Student: The target is a CHCH domain-containing protein from Metakinetoplastina: MVFSMDSNICDEEVTTWRKCIERNLGDHKLEKKCSAELALFDRCIASWRLNGAKEVKIKGESEGEPPPQCAALSCLIGTCLRNTDYDFSRCKVPMQYFKHCVKSFYGSEYVV

The starting binder is an antibody Fv: VH: QVQLVQSGAEVKKPGASVKVSCKASGYNFTLAFINWMRQAPGQGLEWMGWINPRYGDTKYADKFQGRVTFTLDTSISTAYMELSRLRSDDTAVYYCARQLFYDTAFSYWGQGTLVTVSS VL: DVVMTQSPLSLPVTLGQPASISCRSSQSVVDDDDFTSLHWYLQKPGQSPQLLIYKVSNRFSGVPDRFSGSGSGTDFTLKISRVEAEDVGVYYCMQNVQLPATFGQGTKLEIK

Co-folded model of the target and the binder:
């Protein structure tokens, strides 16, 4: 058995959450419509942190790459930007959700 | 480690075209923009545009619209910039740089490609 | 286009002394949240630009803590607390909240 960090931690919960965000991208009620999926993700993260044999240390000082599980959420930011002609102010919610995903894995003090 | 490696220096005559490559490694190529900049000798940096490797869509600065084309070969994680109808004032070092979708900074840059346009 | 204006354009500094570089944007480049688009780059002699400071005040990976950034709205400052020989080069501020992305004219830092 080799040492490795399991990149599949909460992957199903992120996928379900991402699909909800994608269906509701641009909807002003996105946060309400996807709150259940976010809650499932948060519960999974809490369980992972409670049941881990060792704390998974998140190195904000490394290359700054997001957790693999959060990659598809960054794609939705790209989609939002394309759809709004690069208007970041119209893409705040998907951005905030991506940042929440990263901080859930890397720690609340991680700078995204 | 994230790395962008560009093709070598080019010497071209006015009216010709040049195609510069930018090969990415160390990250998922489809999860970030590739931006292109140039820098004329002794001058500052000028943004030329970006390509989104996930969808292939592009944005060009107005100054270059109609003369520049960005393309991809995602199978080898490579972006290309082609500039046509070259003029002597296109002599510059051309750079590619990565921009993550959630960030507006250019976090990693290629080493640069000198394109010299002279008769 | 958003115009980025740096001062000074030439900055001779004695080794070990502080340095300060100003960047002013013609329009606000700061959003309400973490969507700030003011970044600083260093281009050392003969090299490509490298990211120093992102989102006004965050040091990129590997950047020494003698570099700091501050500012808001349209006025931004890069500071070096004690200049070292390796800090020689041209410093650029950049915004990328509105296309086209634009750079300041550059500040050439030299050792006296």
């Amino acid at each position: 058995m080799v040492f490795s960090m399991d990149s599949n931690i909460c992957d199903e919960e992120v996928t379900t959450w991402r699909k909800c965000i994608e269906r509701n991208l641009g909807d002003h009620k996105l946060e309400k419509k996807c709150s259940a999926e976010l809650a499932l993700f948060d519960r999974c993260i809490a369980s992972w942190r409670l049941n881990g044999a060792k704390e998974v240390k998140i190195k904000g000082e490394s290359e700054g790459e997001p957790p693999p599980q959060c990659a598809a959420l960054s794609c939705l930011i790209g989609t939002c930007l394309r759809n709004t002609d690069y208007d970041f102010s119209r893409c705040k919610v998907p951005m905030q959700y991506f940042k929440h995903c990263v901080k859930s894995f890397y720690g609340s003090e991680y700078v995204v | 480690q994230v790395q962008l490696v560009q093709s070598g220096a080019e010497v071209k005559k006015p009216g010709a075209s040049v195609k510069v490559s930018c090969k990415a490694s160390g990250y998922n190529f489809t999860l970030a923009f590739i931006n292109w900049m140039r820098q004329a000798p002794g001058q500052g940096l000028e943004w030329m545009g970006w390509i989104n490797p996930r969808y292939g869509d592009t944005k060009y600065a107005d100054k270059f619209q109609g003369r520049v084309t960005f393309t991809l070969d995602t199978s080898i994680s490579t972006a290309y910039m082609e500039l046509s109808r070259l003029r002597s004032d296109d002599t510059a070092v051309y750079y590619c740089a990565r921009q993550l979708f959630y960030d507006t900074a250019f976090s990693y840059w290629g080493q640069g490609t000198l394109v010299t346009v002279s008769s | 286009d958003v115009v980025m204006t740096q001062s000074p354009l030439s900055l001779p500094v004695t080794l070990g002394q502080p340095a300060s570089i100003s960047c002013r944007s013609s329009q606000s480049v700061v959003d309400d949240d973490d969507f700030t688009s003011l970044h600083w780059y260093l281009q050392k002699p003969g090299q490509s630009p490298q990211l120093l400071i992102y989102k006004v005040s965050n040091r990129f990976s590997g950047v020494p803590d003698r570099f700091s950034g501050s500012g808001s709205g349209t006025d931004f400052t890069l500071k070096i607390s004690r200049v070292e020989a390796e800090d020689v080069g041209v410093y650029y501020c950049m915004q990328n909240v509105q296309l086209p992305a634009t750079f300041g004219q550059g500040t050439k830092l030299e050792i006296k």

Where do they meet?

Tutor: The structures and binding effects here are all computed predictions, with nothing measured in a laboratory. Numbering runs sequentially along each chain, and HC and LC mark the binder's heavy and light chains. The site is mostly helical. HC Phe33 and Trp50 surround target Tyr86, a loop residue, while HC Tyr55 meets target Thr79 and Arg82. LC aspartates pair with target Lys92 and Lys99.

Student: Does swapping HC arginine 98 to tyrosine and LC aspartate 31 to glutamate improve affinity?

Tutor: No, predicted affinity drops sharply. LC Glu31 keeps the charge but loses the salt bridge to target Lys92, perhaps through its extra length. Neither residue at HC 98 makes a steady target contact, and either swap could be responsible.

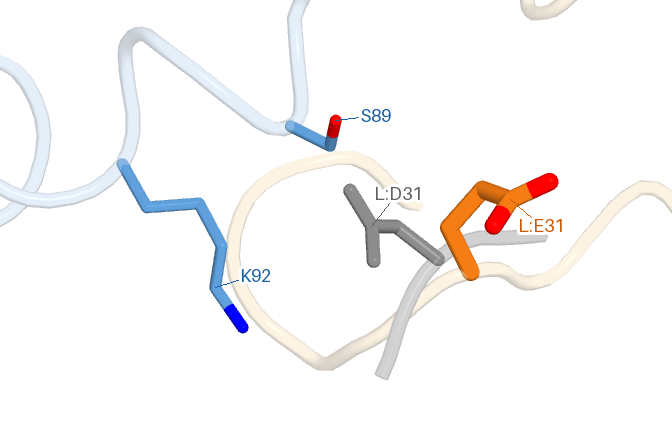
LC aspartate 31 to glutamate near target Ser89 and Lys92, with the old side chain gray, the new one orange and target residues blue. Throughout, dashed lines are the polar contacts of just the one model drawn; a bond that most other predictions lack is treated as absent in the text.

Student: Is HC aspartate 103 to serine an upgrade over the start?

Tutor: Yes, a predicted upgrade, and it becomes the current lead. Neither side chain holds onto the target, and contacts elsewhere are both gained and lost, leaving no clear explanation. Removing a charge may help CDR-H3 settle.

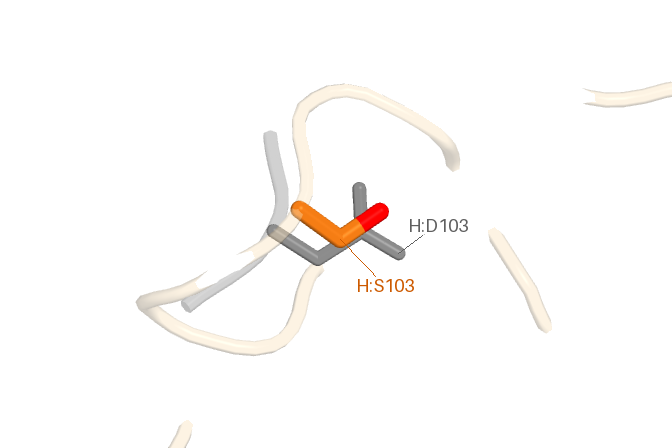
HC aspartate 103 to serine, with no target residue close enough to draw.

Student: Is it favourable to swap HC tyrosine 55 to serine, arginine 98 to leucine and phenylalanine 101 to tyrosine, plus LC phenylalanine 35 to histidine?

Tutor: No, it is predicted to be strongly unfavourable, with no reliable placement of the binder. In the current lead, HC Tyr55 hydrogen-bonds to target Thr79, and HC Arg98 forms a salt bridge with target Glu65 that leucine cannot make. HC Phe101 lies against target Gly78, and LC Phe35 against target Phe88 and Met95. Disturbing any of these could matter.

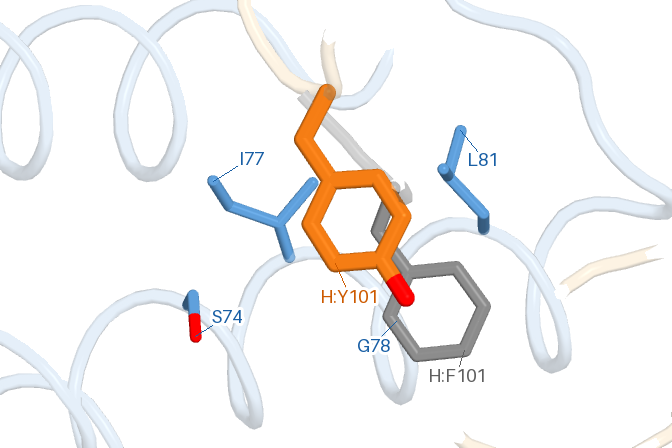
HC phenylalanine 101 to tyrosine near target Ser74, Ile77, Gly78 and Leu81.

Student: Stronger, weaker or unchanged: HC tryptophan 50 to tyrosine with LC tyrosine 54 to lysine?

Tutor: Stronger, by prediction, so both swaps join the current lead. HC Tyr50 still rests against target Tyr86, while LC Lys54, in the framework, gives up the tyrosine's contacts with target Ser62 and Val111. The binder shifts, gaining a hydrogen bond from HC Gln99 to target Tyr86 and a salt bridge from HC Lys59 to target Asp85, which may outweigh its losses.

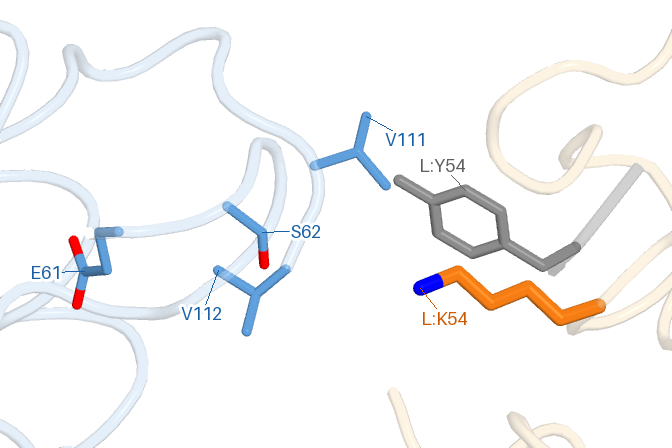
LC tyrosine 54 to lysine near target Glu61, Ser62, Val111 and Val112.

Student: Does affinity improve with HC aspartate 57 to tryptophan and phenylalanine 101 to histidine?

Tutor: No, computed affinity is steady, so neither is kept. HC Trp57 retains contact with target Arg82 and adds Thr79. HC His101 hydrogen-bonds to the backbone of target Ser74 but leaves Gly78. HC Tyr55 also loses its hold on target Thr79, so gains and losses may cancel.

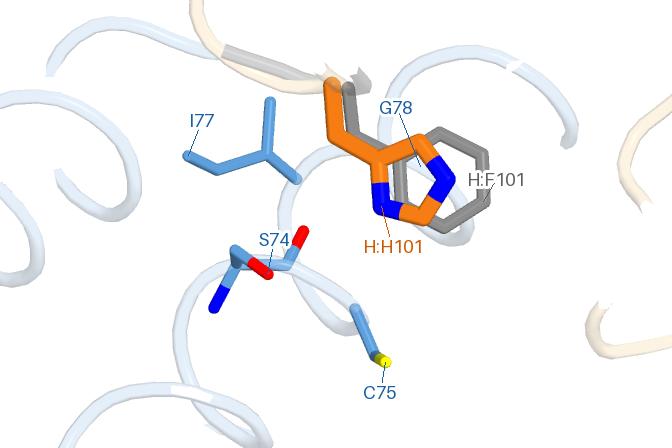
HC phenylalanine 101 to histidine near target Ser74, Cys75, Ile77 and Gly78.

Student: Is reverting HC tyrosine 50 to tryptophan an upgrade?

Tutor: No, a predicted downgrade, so tyrosine stays. Both rings touch target Tyr86, but its hydrogen-bond partners switch from HC Gln99 and LC Asn96 to HC Asn52 and Asp57. In this background, the smaller ring seems to allow a better arrangement.

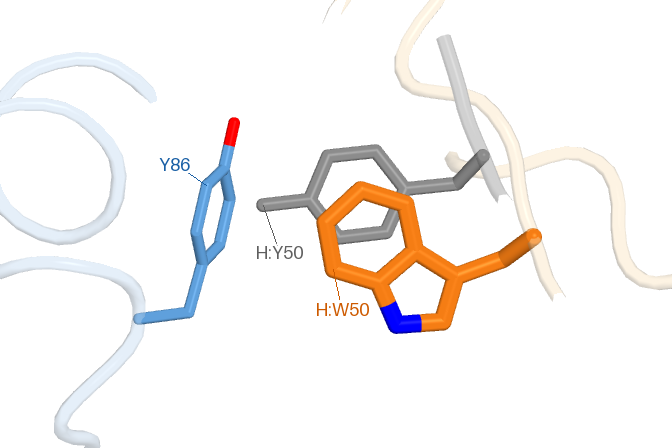
HC tyrosine 50 to tryptophan beside target Tyr86.

Student: Is HC arginine 54 to glutamine favourable?

Tutor: It is neutral in the prediction, and is not kept. Arginine leans on target Cys75, whereas glutamine hydrogen-bonds to that residue's backbone and to target Thr79. Such bonds may only repay the cost of shedding water.

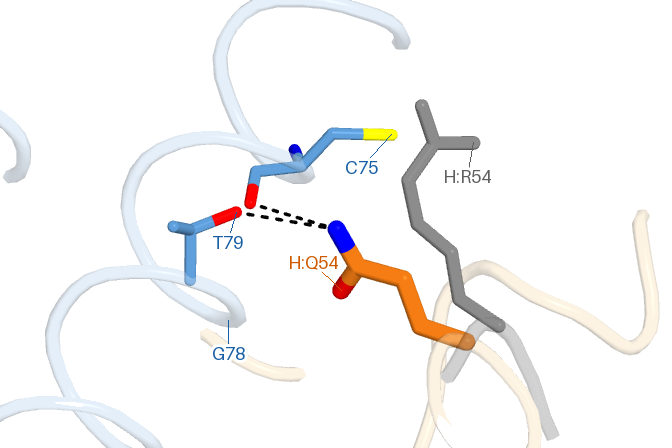
HC arginine 54 to glutamine near target Cys75, Gly78 and Thr79.

Student: Stronger, weaker or unchanged: HC leucine 31 to serine, tyrosine 50 to tryptophan, leucine 100 to glutamine and threonine 104 to arginine?

Tutor: A stronger predicted binder, and all four enter the current lead. HC Ser31 trades contact with target Ala71 for a graze of Ser74 and Cys75. HC Gln100 brushes target Glu65 and Pro66, where leucine has no steady contact. HC Arg104, like threonine, meets target Phe88, and HC Trp50 stays on target Tyr86. HC Asn52 and Asp57 gain hydrogen bonds to that tyrosine, and HC Asp57 a salt bridge to target Arg82.

Since the tryptophan swap alone is a downgrade, its companions probably compensate or change its setting, perhaps by replacing poorly buried leucines with polar residues. None can be credited individually.

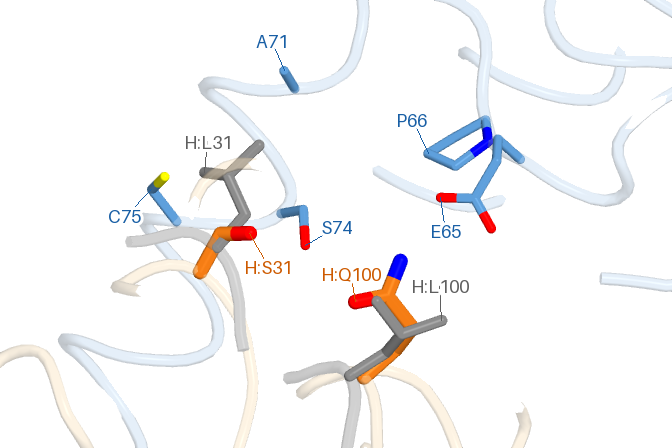
HC leucine 31 to serine and leucine 100 to glutamine near target Glu65, Pro66, Ala71, Ser74 and Cys75.

Student: Does affinity improve with HC serine 31 to lysine, tyrosine 55 to tryptophan, tyrosine 102 to arginine and arginine 104 to leucine?

Tutor: No, predicted affinity drops steeply, and the new contacts are too uncertain to read. In the current lead, HC Tyr102 nestles among target Pro66, Ser74, Met95, Phe98 and Val112. That largely hydrophobic patch probably suits a charged arginine poorly, though the other swaps may contribute.

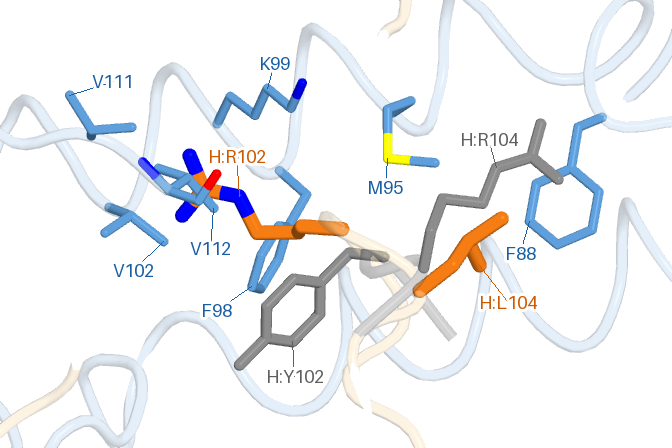
HC tyrosine 102 to arginine and arginine 104 to leucine, laid onto the earlier pose near target Phe88, Met95, Phe98 and Val112.

Student: Is a variant with HC phenylalanine 33 to tyrosine and glutamine 100 to proline, plus LC phenylalanine 35 to leucine and asparagine 58 to histidine, an upgrade?

Tutor: No, it is modelled as a sideways move, and the current lead stands. HC Tyr33 preserves the ring contact with target Leu81 and Tyr86, and LC His58 still meets target Val111. The other two swaps surrender only glancing contacts.

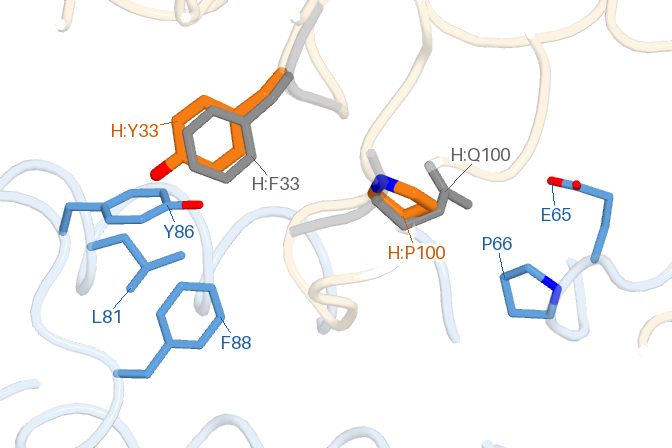
HC phenylalanine 33 to tyrosine and glutamine 100 to proline near target Glu65, Pro66, Leu81, Tyr86 and Phe88.

Student: Is LC aspartate 33 to methionine favourable?

Tutor: It is predicted to be neither favourable nor harmful, so aspartate stays. A salt bridge to target Lys99 gives way to packing against target Lys92, Met95 and Gln96, apparently an even trade.

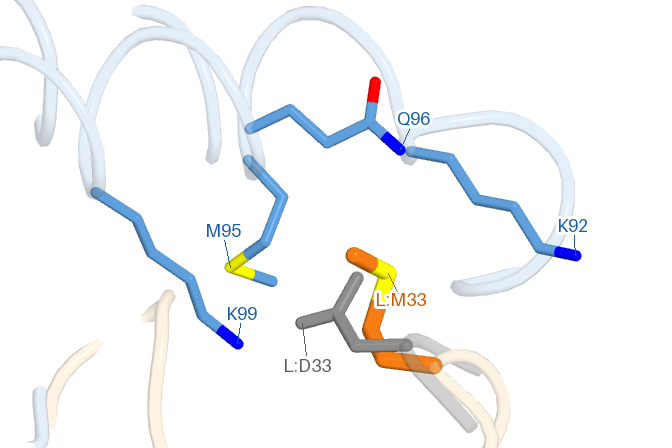
LC aspartate 33 to methionine near target Lys92, Met95, Gln96 and Lys99.

Student: Stronger, weaker or unchanged: LC aspartates 32 and 33 both to serine?

Tutor: No change in predicted binding, and neither is kept. LC Asp32 touches target Phe88 and hydrogen-bonds with Ser89 and Lys92, while serine merely skims the latter two. LC Ser33 loses the bridge to target Lys99 but reaches Phe88. These two charges appear dispensable.

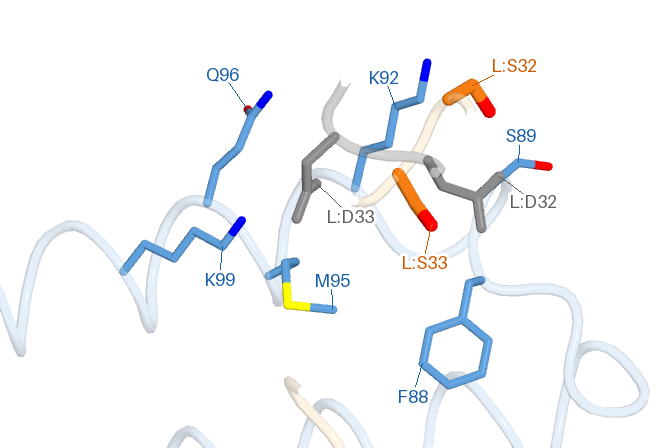
LC aspartates 32 and 33 to serine near target Phe88, Ser89, Lys92 and Lys99.

Student: Does HC arginine 54 to threonine with LC asparagine 58 to tryptophan improve affinity?

Tutor: No, expected affinity is steady, and the current lead remains. HC Thr54 loses only faint contacts with target Cys75 and Thr79. LC Trp58 sits on target Val111 as asparagine does, its larger surface finding no new partner.

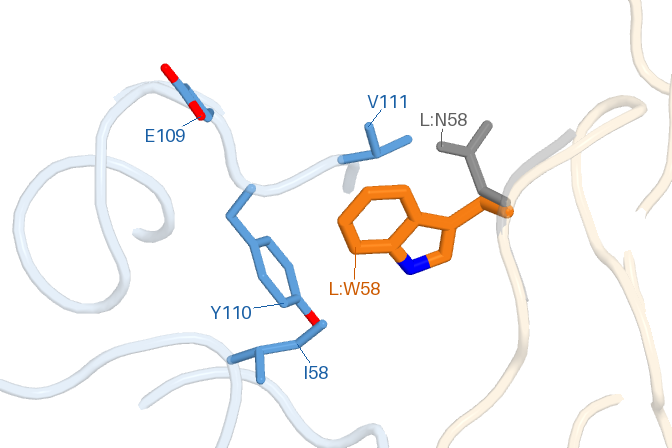
LC asparagine 58 to tryptophan near target Ile58, Glu109, Tyr110 and Val111.

Student: Is it an upgrade to swap HC phenylalanine 33 to aspartate, tyrosine 55 to tryptophan and tyrosine 102 to arginine, plus LC aspartate 32 to alanine?

Tutor: No, a large predicted downgrade, with no dependable bound structure. Charges replace the ring against target Leu81 and Tyr86 and the ring against target Met95 and Phe98, and burying them is probably costly. The hydroxyl of HC Tyr55 and the carboxylate of LC Asp32 also go, so the cause is unresolved.

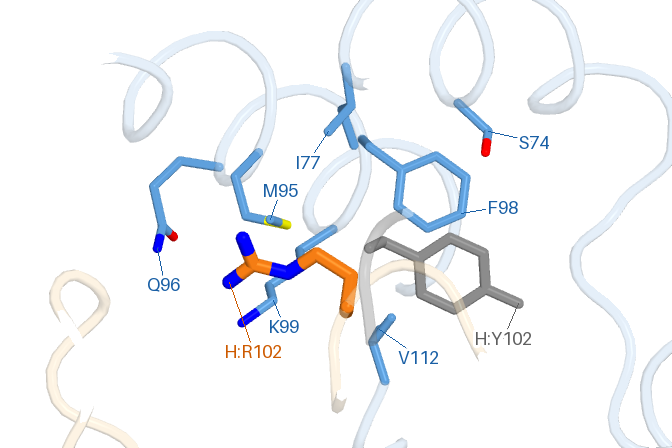
HC tyrosine 102 to arginine, laid onto the earlier pose near target Ser74, Met95, Phe98 and Val112.

Student: Is it favourable to swap HC asparagine 52 to serine, tyrosine 55 to methionine, aspartate 57 to isoleucine and phenylalanine 101 to threonine?

Tutor: No, the prediction is very unfavourable and leaves the binder's position uncertain. The first three swaps replace residues making polar bonds to target Thr79, Arg82 and Tyr86. The fourth removes a ring covering target Ile77, Gly78 and Leu81, which little threonine probably cannot span.

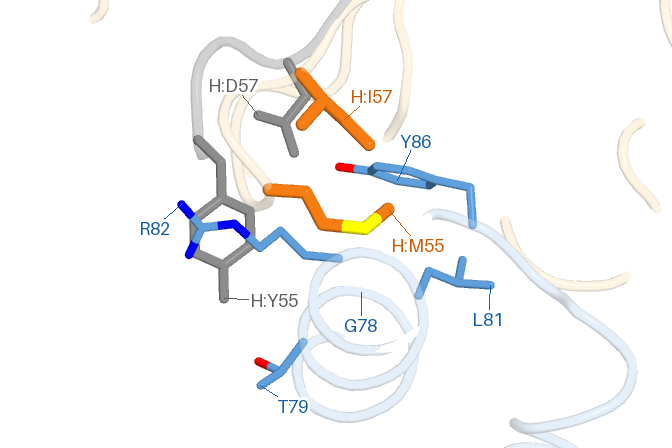
HC tyrosine 55 to methionine and aspartate 57 to isoleucine, laid onto the earlier pose near target Thr79, Arg82 and Tyr86.

Student: Which design is best overall?

Tutor: The one carrying HC Ser31, Gln100, Ser103 and Arg104 with LC Lys54, and with HC Trp50 restored. It has a confidently modelled interface and is predicted to bind far better than the start: VH: QVQLVQSGAEVKKPGASVKVSCKASGYNFTSAFINWMRQAPGQGLEWMGWINPRYGDTKYADKFQGRVTFTLDTSISTAYMELSRLRSDDTAVYYCARQQFYSRAFSYWGQGTLVTVSS VL: DVVMTQSPLSLPVTLGQPASISCRSSQSVVDDDDFTSLHWYLQKPGQSPQLLIKKVSNRFSGVPDRFSGSGSGTDFTLKISRVEAEDVGVYYCMQNVQLPATFGQGTKLEIK

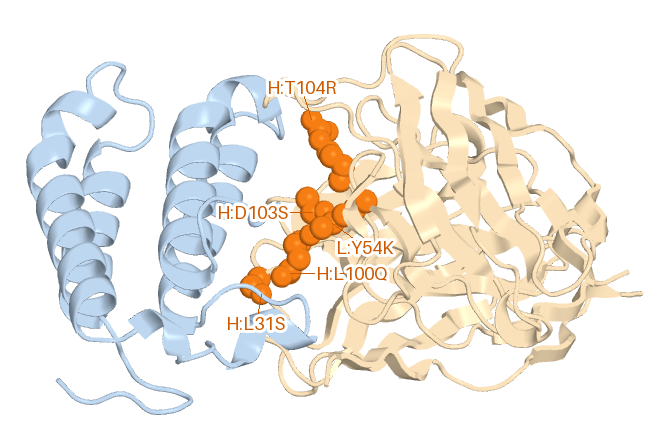
The final complex, with the target pale blue, the binder pale orange and side chains that differ from the start as orange spheres.

Student: What does this target want from a binder?

Tutor: The predictions favour aromatic rings at HC 33 and 50 around target Tyr86, with hydrogen-bond partners such as HC Asn52 and Asp57 nearby. They favour keeping HC Tyr102 on the hydrophobic patch, a ring at HC 101, HC Tyr55 by target Thr79 and Arg82, and HC Arg98 by target Glu65, although no variant changes those positions alone.

Serine is preferred to aspartate at HC 103, and polar residues at HC 31 and 100 do well alongside HC Arg104. HC 54 and LC 32, 33 and 58 tolerate swaps without predicted gain. What the predictions discourage is putting charges in place of the central rings, or stripping several CDR-H2 contacts at once.